Substitutions in a minibinder designed against the protease Prp

The target was the ribosomal processing cysteine protease Prp from Acholeplasmataceae.

Target sequence: MITVKFTYENKEIKKISVSGHSLYNKEGLDIVCSSVSTAVIYSIRLLEANNEKFSYTEDKEKPEITILVKESSSHTKIVLDNLKVLLEDLSKDYPKNIKIKEALK

Starting minibinder sequence: MKSEEEKLAEASQEEVQKLLERIKSEDRFKAIALALEKLSQFITDFEKSGLFSKKQLAERYKELADVAKEALKALQ

The predicted pose of the binder on its target:
């Protein structure tokens, strides 16, 4: 199961945490995990391309990626709001594999 | 009249669309097709917000196509 957690500040996404594994198919054919990873990695590339003020970390001891917004901007908001919609759409199609959690900061 | 940068952006977007059509033809790839379709829409929405020049747009679509190809290889 993949768990996606959104943390909000001032009604904007402040942090996205993606953790866990999905075993949708055989090892090496996990399209749910690949889809989530692709969306997250590409969103990080978009933020980097525009020199947005954010950081991301990866926990090498457990599979977890965290995106943290350092300064809000309209471009950061657009990228992360679209990432949220994408992950929610995936969760609707794969509810046993992806769980969405939301929290206020 | 289209600039060189506009032509490159259109070609890159067309490559992404061709990859999406191939991916969408198989139900087992539905998750990655959804992700790629939304990412392609991100690029279009960012152009409207003034986020990308036409050269940057071409680069973003090319990067998306490369990511899509890598994802397909990992699934095979």
């Amino acid at each position: 199961m993949i768990t996606v957690k959104f943390t909000y500040e001032n009604k904007e996404i402040k942090k996205i945490s993606v953790s866990g594994h999905s075993l949708y198919n055989k090892e090496g054919l996990d399209i749910v995990c690949s889809s989530v990873s692709t969306a997250v990695i590409y969103s990080i590339r978009l933020l980097e391309a525009n020199n947005e003020k954010f950081s991301y970390t990866e926990d090498k001891e457990k599979p977890e990626i965290t995106i943290l917004v350092k300064e809000s901007s309209s471009h950061t908001k657009i990228v992360l709001d679209n990432l949220k919609v994408l992950l929610e759409d995936l969760s609707k199609d794969y509810p046993k594999n992806i769980k969405i959690k939301e929290a206020l900061k | 009249m289209k600039s060189e940068e506009e032509k490159l952006a259109e070609a890159s977007q067309e490559e992404v669309q061709k990859l999406l059509e191939r991916i969408k033809s198989e139900d087992r790839f539905k998750a990655i097709a959804l992700a790629l379709e939304k990412l392609s829409q991100f690029i279009t929405d960012f152009e409207k917000s003034g986020l990308f020049s036409k050269k940057q747009l071409a680069e973003r679509y090319k990067e998306l196509a490369d990511v899509a190809k890598e994802a397909l290889k990992a699934l095979q």

All structures and effects on binding were predicted by computer rather than measured.

(1) If the binder carried I32L, it was predicted to bind the target more strongly. Ile32, in the binder's second helix, had rested against the target's Ser35 and formed a backbone hydrogen bond with it. Leucine kept that bond but packed against the target's Ile31 instead. Because leucine branches farther from the backbone and favors helices, it may have reached this hydrophobic neighbor more comfortably. This mutant became the reference, the design on which subsequent mutants were built and against which they were judged.

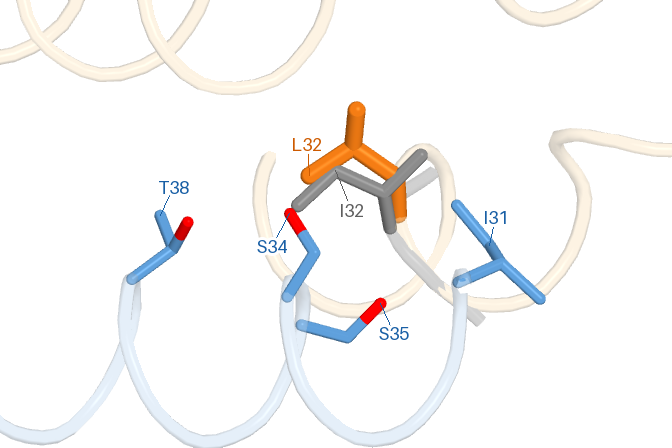
I32L beside the target's Ile31, Ser34, Ser35 and Thr38, with the old side chain gray, the new one orange and target residues blue. Only one of the repeated predictions is pictured each time, with dashes for its possible hydrogen bonds; the text follows the consensus of the predictions, so the two can differ.

(2) Once K30E+A35D+L64V was in the sequence, predicted affinity was far lower. In the reference, the binder's Lys30 grazed the target's Asp93 and Tyr94, Ala35 lay lightly against the target's Ser35 and Leu86, and Leu64 in the third helix packed on the target's Tyr42. The mutant could not be placed reliably on the target. Charge repulsion from Asp93, burial of an aspartate and the shorter reach of valine were all plausible causes, but their effects could not be separated.

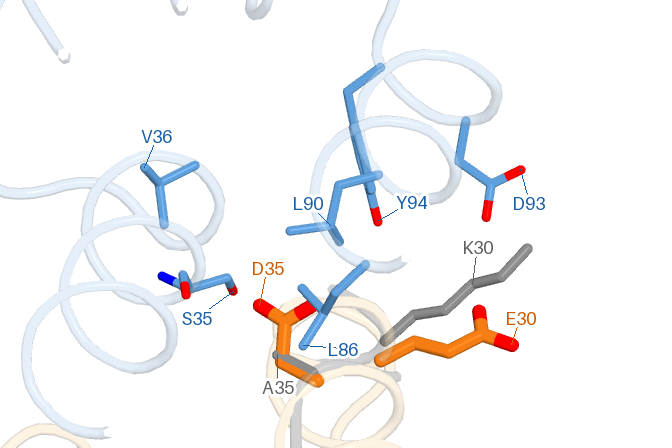
A35D and K30E, overlaid on the reference pose, near the target's Ser35, Val36, Leu86, Leu90, Asp93 and Tyr94.

(3) What L51V+R60I+L64F did, according to the prediction, was reduce binding. The binder's loop residue Leu51 had only skimmed the target's Asn50 and Ile78. In the third helix, Arg60 had hydrogen-bonded to the target's Tyr42, in a bond involving the backbone, and lain across its Leu46 and Ala49, while Leu64 also met Tyr42. No dependable arrangement emerged for the mutant. Isoleucine lacks the length and polar tip of arginine, and phenylalanine may have crowded the tyrosine, but no single substitution could be blamed.

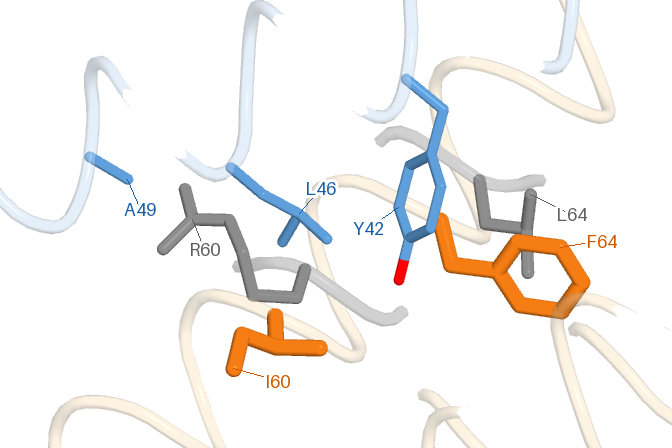
R60I and L64F with the target's Tyr42, Leu46 and Ala49.

(4) What L32N produced in the model was much weaker binding. The binder's Leu32 had combined packing on the target's Ile31 with the backbone hydrogen bond to its Ser35, whereas with asparagine the binding geometry became uncertain. A small polar amide is a poor partner for an aliphatic side chain, which suggested that this position needed hydrophobic surface.

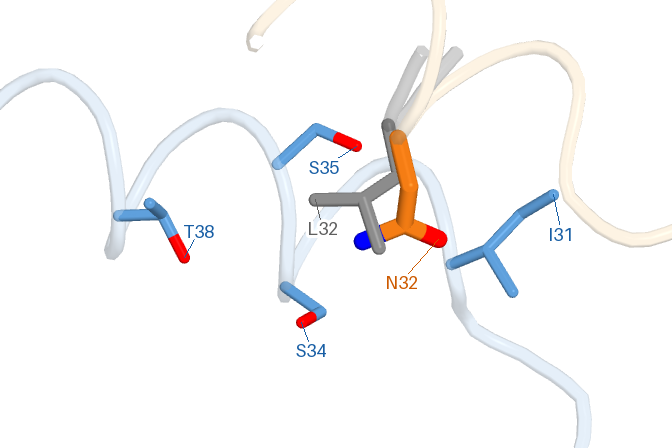
L32N among the target's Ile31, Ser34, Ser35 and Thr38.

(5) In the event of F29L, affinity was expected to stay roughly the same. Phe29, in the loop before the binder's second helix, made only glancing contact with the target's Ile31, and leucine did likewise. The aromatic ring apparently contributed little at this edge of the interface. The reference was retained.

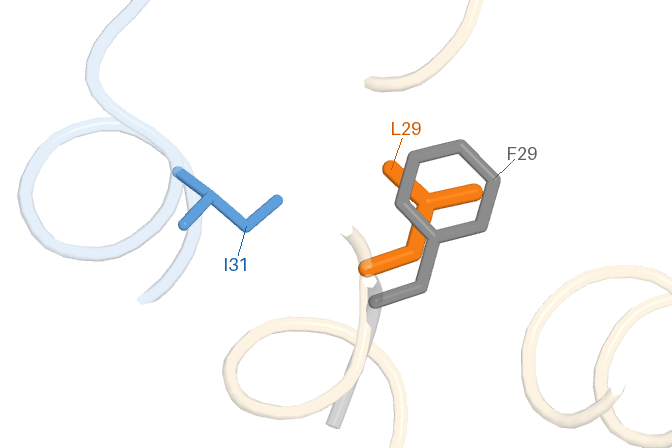
F29L next to the target's Ile31.

(6) It seemed that K38T left predicted affinity lower. Lys38, in the binder's second helix, had packed against the target's Leu86 and Asp89 and formed a salt bridge with the latter. Threonine kept only the Leu86 contact, and the target's His75 exchanged the binder's Phe46 for Leu51 as a partner. The loss may have reflected the shorter reach of threonine, its lack of charge or its poorer fit to a helix.

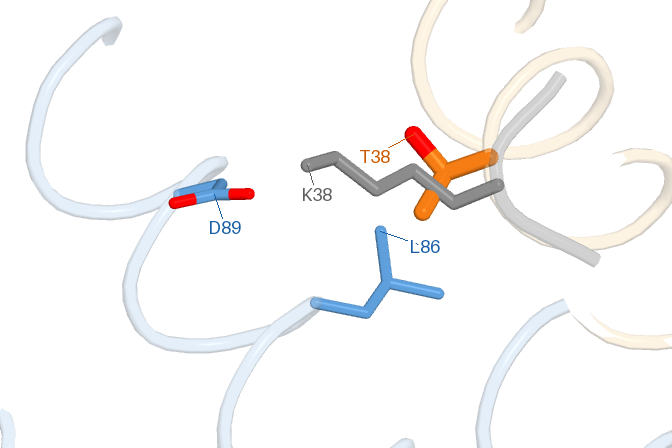
K38T with the target's Leu86 and Asp89.

(7) If Y61H was introduced, the binder was expected to hold the target less strongly. Tyr61 of the binder's third helix was only marginally in contact with the target's Tyr42, and the same was true of histidine. The contacts therefore did not explain the decline, although the smaller, more polar ring might have supported the binder's own fold less well.

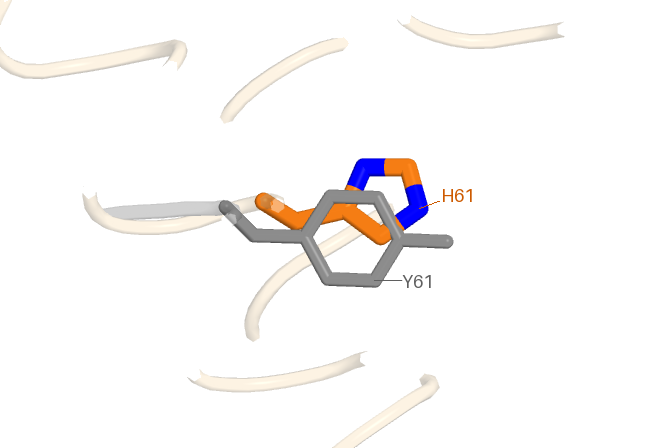
Y61H, with no target residue near enough to be drawn.

(8) With V67P in the sequence, computed affinity was lower. Val67, in the binder's third helix, had packed against the target's Thr38, but the proline mutant had no well-defined position on the target. Proline cannot donate the backbone hydrogen bond that a helix requires, so it probably distorted a segment that presented several side chains to the target.

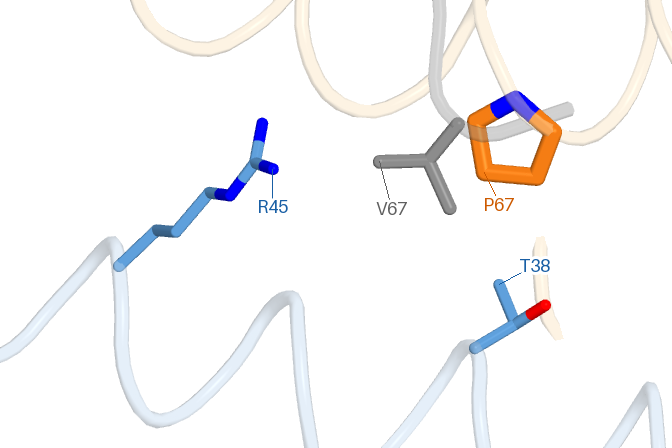
V67P, overlaid on the reference pose, near the target's Thr38 and Arg45.

(9) What F29M did was leave predicted binding essentially as it was. Where the binder's Phe29 had merely brushed the target's Ile31, the flexible methionine packed against it, yet the closer contact brought no evident benefit. Together with F29L, this indicated a loop position tolerant of different hydrophobic side chains. The substitution was not kept.

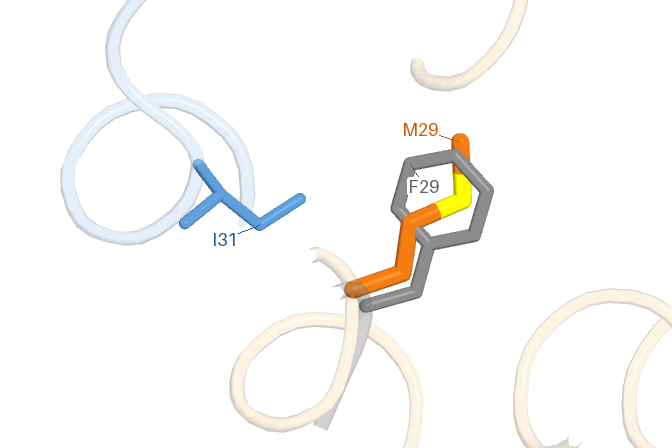
F29M beside the target's Ile31.

(10) The modelled result of E63Y was weaker binding. Glu63, in the binder's third helix, had lain at the fringe of the target's Tyr42 and Arg45. Tyrosine packed on Tyr42, and the binder's Ala35, Leu39 and Leu51 gained contacts with the target's Ser35, Ala39 and His75, respectively, while its Phe46 lost His75. The added packing thus did not account for the outcome. Removing a negative charge near Arg45 may have cost more than the ring supplied.

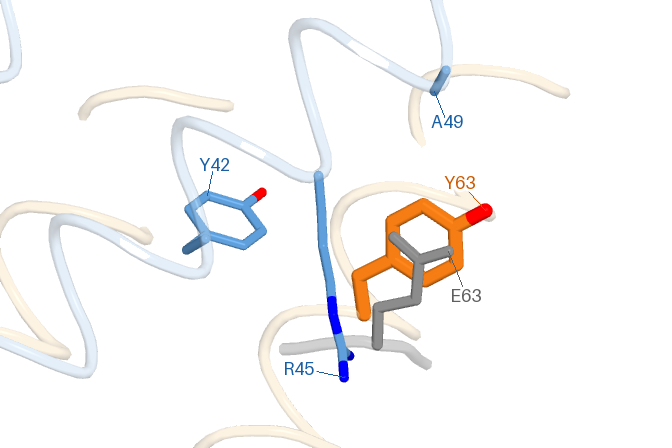
E63Y with the target's Tyr42, Arg45 and Ala49.

(11) In the event of E63P, affinity was predicted to decrease. Proline also packed on the target's Tyr42, which the binder's Glu63 had only grazed. Farther away, the binder's Ala31 lost its backbone hydrogen bond to the target's Tyr94, and the binder's Phe52 replaced Phe46 against the target's His75. These distant changes suggested that a strained helix had shifted the binder, and, as with tyrosine, the acidic group near the target's Arg45 was gone.

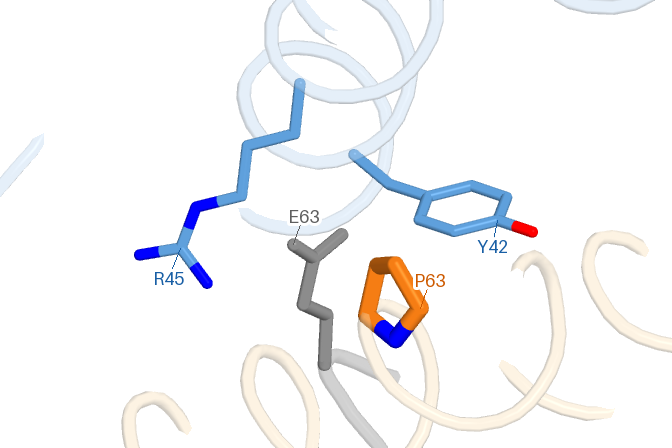
E63P with the target's Tyr42 and Arg45.

(12) It appeared that L75D left computed affinity far lower. Leu75, near the end of the binder's third helix, had packed against the target's Asp30, Ile31 and Ser34. With aspartate there, the complex could not be modelled with assurance. The substitution removed hydrophobic cover from Ile31 and put a negative charge close to Asp30, and both effects were likely to be unfavorable.

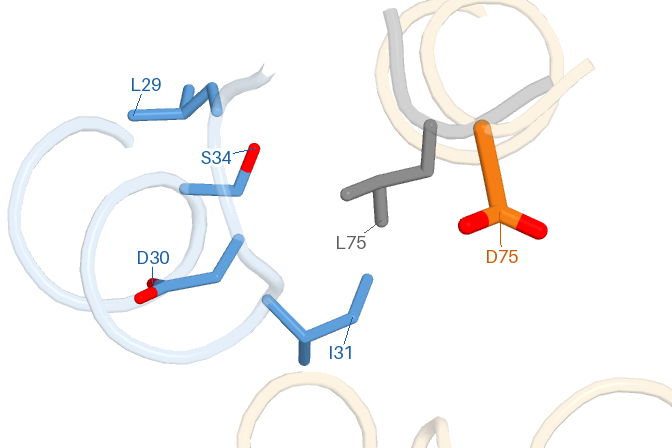
L75D among the target's Leu29, Asp30, Ile31 and Ser34.

(13) If the binder carried F52H, it was predicted to bind about as strongly as the reference. Phe52, in the loop between the binder's second and third helices, had packed on the target's Leu46, whereas histidine made only faint contact with the target's His75. The phenylalanine contact therefore seemed dispensable, perhaps because the binder's Phe46 and Arg60 also covered Leu46. The reference did not change.

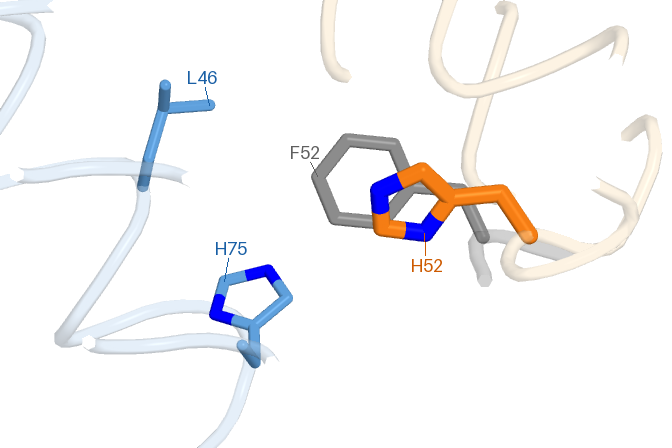
F52H with the target's Leu46 and His75.

(14) Once A35W was in place, predicted affinity fell sharply. Ala35, in the binder's second helix, had sat just within reach of the target's Ser35 and Leu86, and the tryptophan mutant yielded no trustworthy binding mode. The light contact of alanine probably reflected its small size rather than spare room, so that an indole ring would have held the helices apart. The earlier mutant containing A35D was consistent with this reading, although it did not isolate the position.

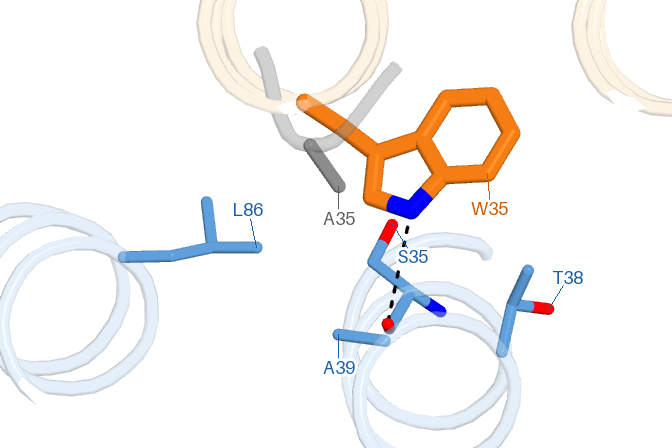
A35W among the target's Ser35, Thr38, Ala39 and Leu86.

(15) What F42L did, in the prediction, was boost binding greatly. Phe42, in the binder's second helix, had packed on the target's Leu46, Ile78, Val79 and Asn82, and leucine retained all but Ile78. Elsewhere, the binder's Lys30 gained a salt bridge to the target's Asp93, and its Ala35 and Leu51 gained packing on the target's Leu86 and His75, respectively. The smaller side chain may have allowed the helix to settle more closely. The binder's Lys38 lost both its packing and its salt bridge with the target's Asp89, so that pairing was evidently not essential. This mutant became the new reference.

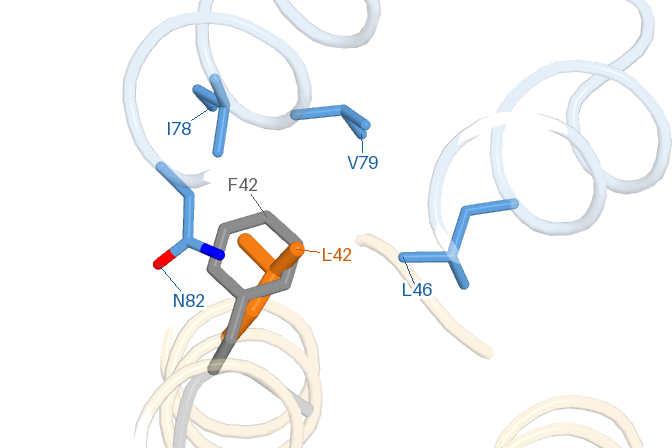
F42L with the target's Leu46, Ile78, Val79 and Asn82.

(16) What E63D produced was virtually unaltered predicted binding. The binder's Glu63 had only skirted the target's Tyr42, while aspartate formed a salt bridge with the target's Arg45. Any gain may have been offset because the binder's Leu32 lost its packing on the target's Ile31. Unlike tyrosine and proline, aspartate preserved the negative charge, which could explain why it was tolerated. It was not carried forward.

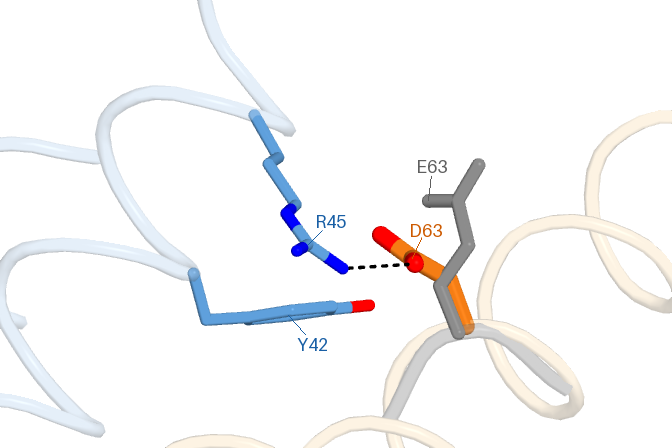
E63D with the target's Tyr42 and Arg45.

(17) In the event of L32Q, affinity was expected to drop steeply. The binder's Leu32 had still provided packing on the target's Ile31 and the backbone hydrogen bond to its Ser35, but the placement of the glutamine mutant was unresolved. Since the longer amide fared poorly just as asparagine had, polarity rather than length was the likely problem.

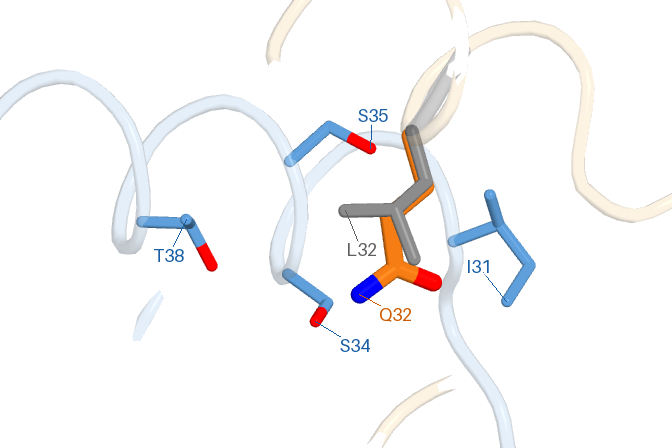
L32Q among the target's Ile31, Ser34, Ser35 and Thr38.

(18) It seemed that L57I+V67L+A74K left predicted affinity higher. All three positions lay in the binder's third helix. Residue 57 had no persistent target contact before or after, and Lys74 grazed the target's Gly28 and Leu29 where alanine had grazed only Gly28. Leu67 kept valine's contact with the target's Thr38 and extended to its Ile41 and Tyr42. Meanwhile, the binder's Phe52 replaced Leu51 against the target's His75, and its Leu42 lost the target's Leu46 and Val79. The broader hydrophobic packing of Leu67 was a plausible source of the gain, but it was not tested alone. All three substitutions were kept.

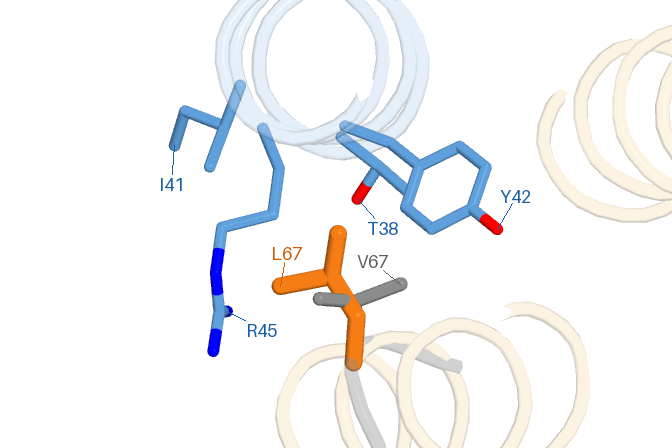
V67L with the target's Thr38, Ile41, Tyr42 and Arg45.

The best design was thus I32L+F42L+L57I+V67L+A74K. It was predicted to bind far more strongly than the starting minibinder, and its interface was modelled with confidence.

Final minibinder sequence: MKSEEEKLAEASQEEVQKLLERIKSEDRFKALALALEKLSQLITDFEKSGLFSKKQIAERYKELADLAKEALKKLQ

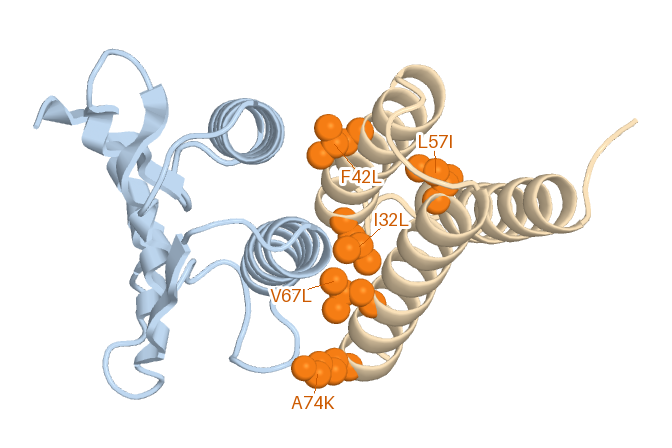
The whole final complex, with the target pale blue, the binder pale orange and the side chains that differ from the start as orange spheres.

Taken together, the predictions favored a largely hydrophobic face formed by the binder's second and third helices. Leucine was preferred at binder positions 32 and 75, both against the target's Ile31, and a small residue at 35, against its Leu86. At binder position 42, beside the target's Asn82, leucine was strongly favored over phenylalanine. The target's Tyr42 was surrounded by the binder's Leu39, Ile43, Arg60, Leu64 and Leu67, while the binder's Leu34 covered the target's Leu90 and its Phe46 met the target's Leu46, His75 and Ile78, although these side chains were mostly not tested individually.

Around this core, the predictions favored the long lysine at binder position 38, an acidic residue at 63 near the target's Arg45, and tyrosine over histidine at 61. The binder's Lys30 paired with the target's Asp93, and loop positions 29 and 52 tolerated the changes tried. The features to avoid were polar amides at binder position 32, aspartate at 75, bulk at 35 and proline within the third helix.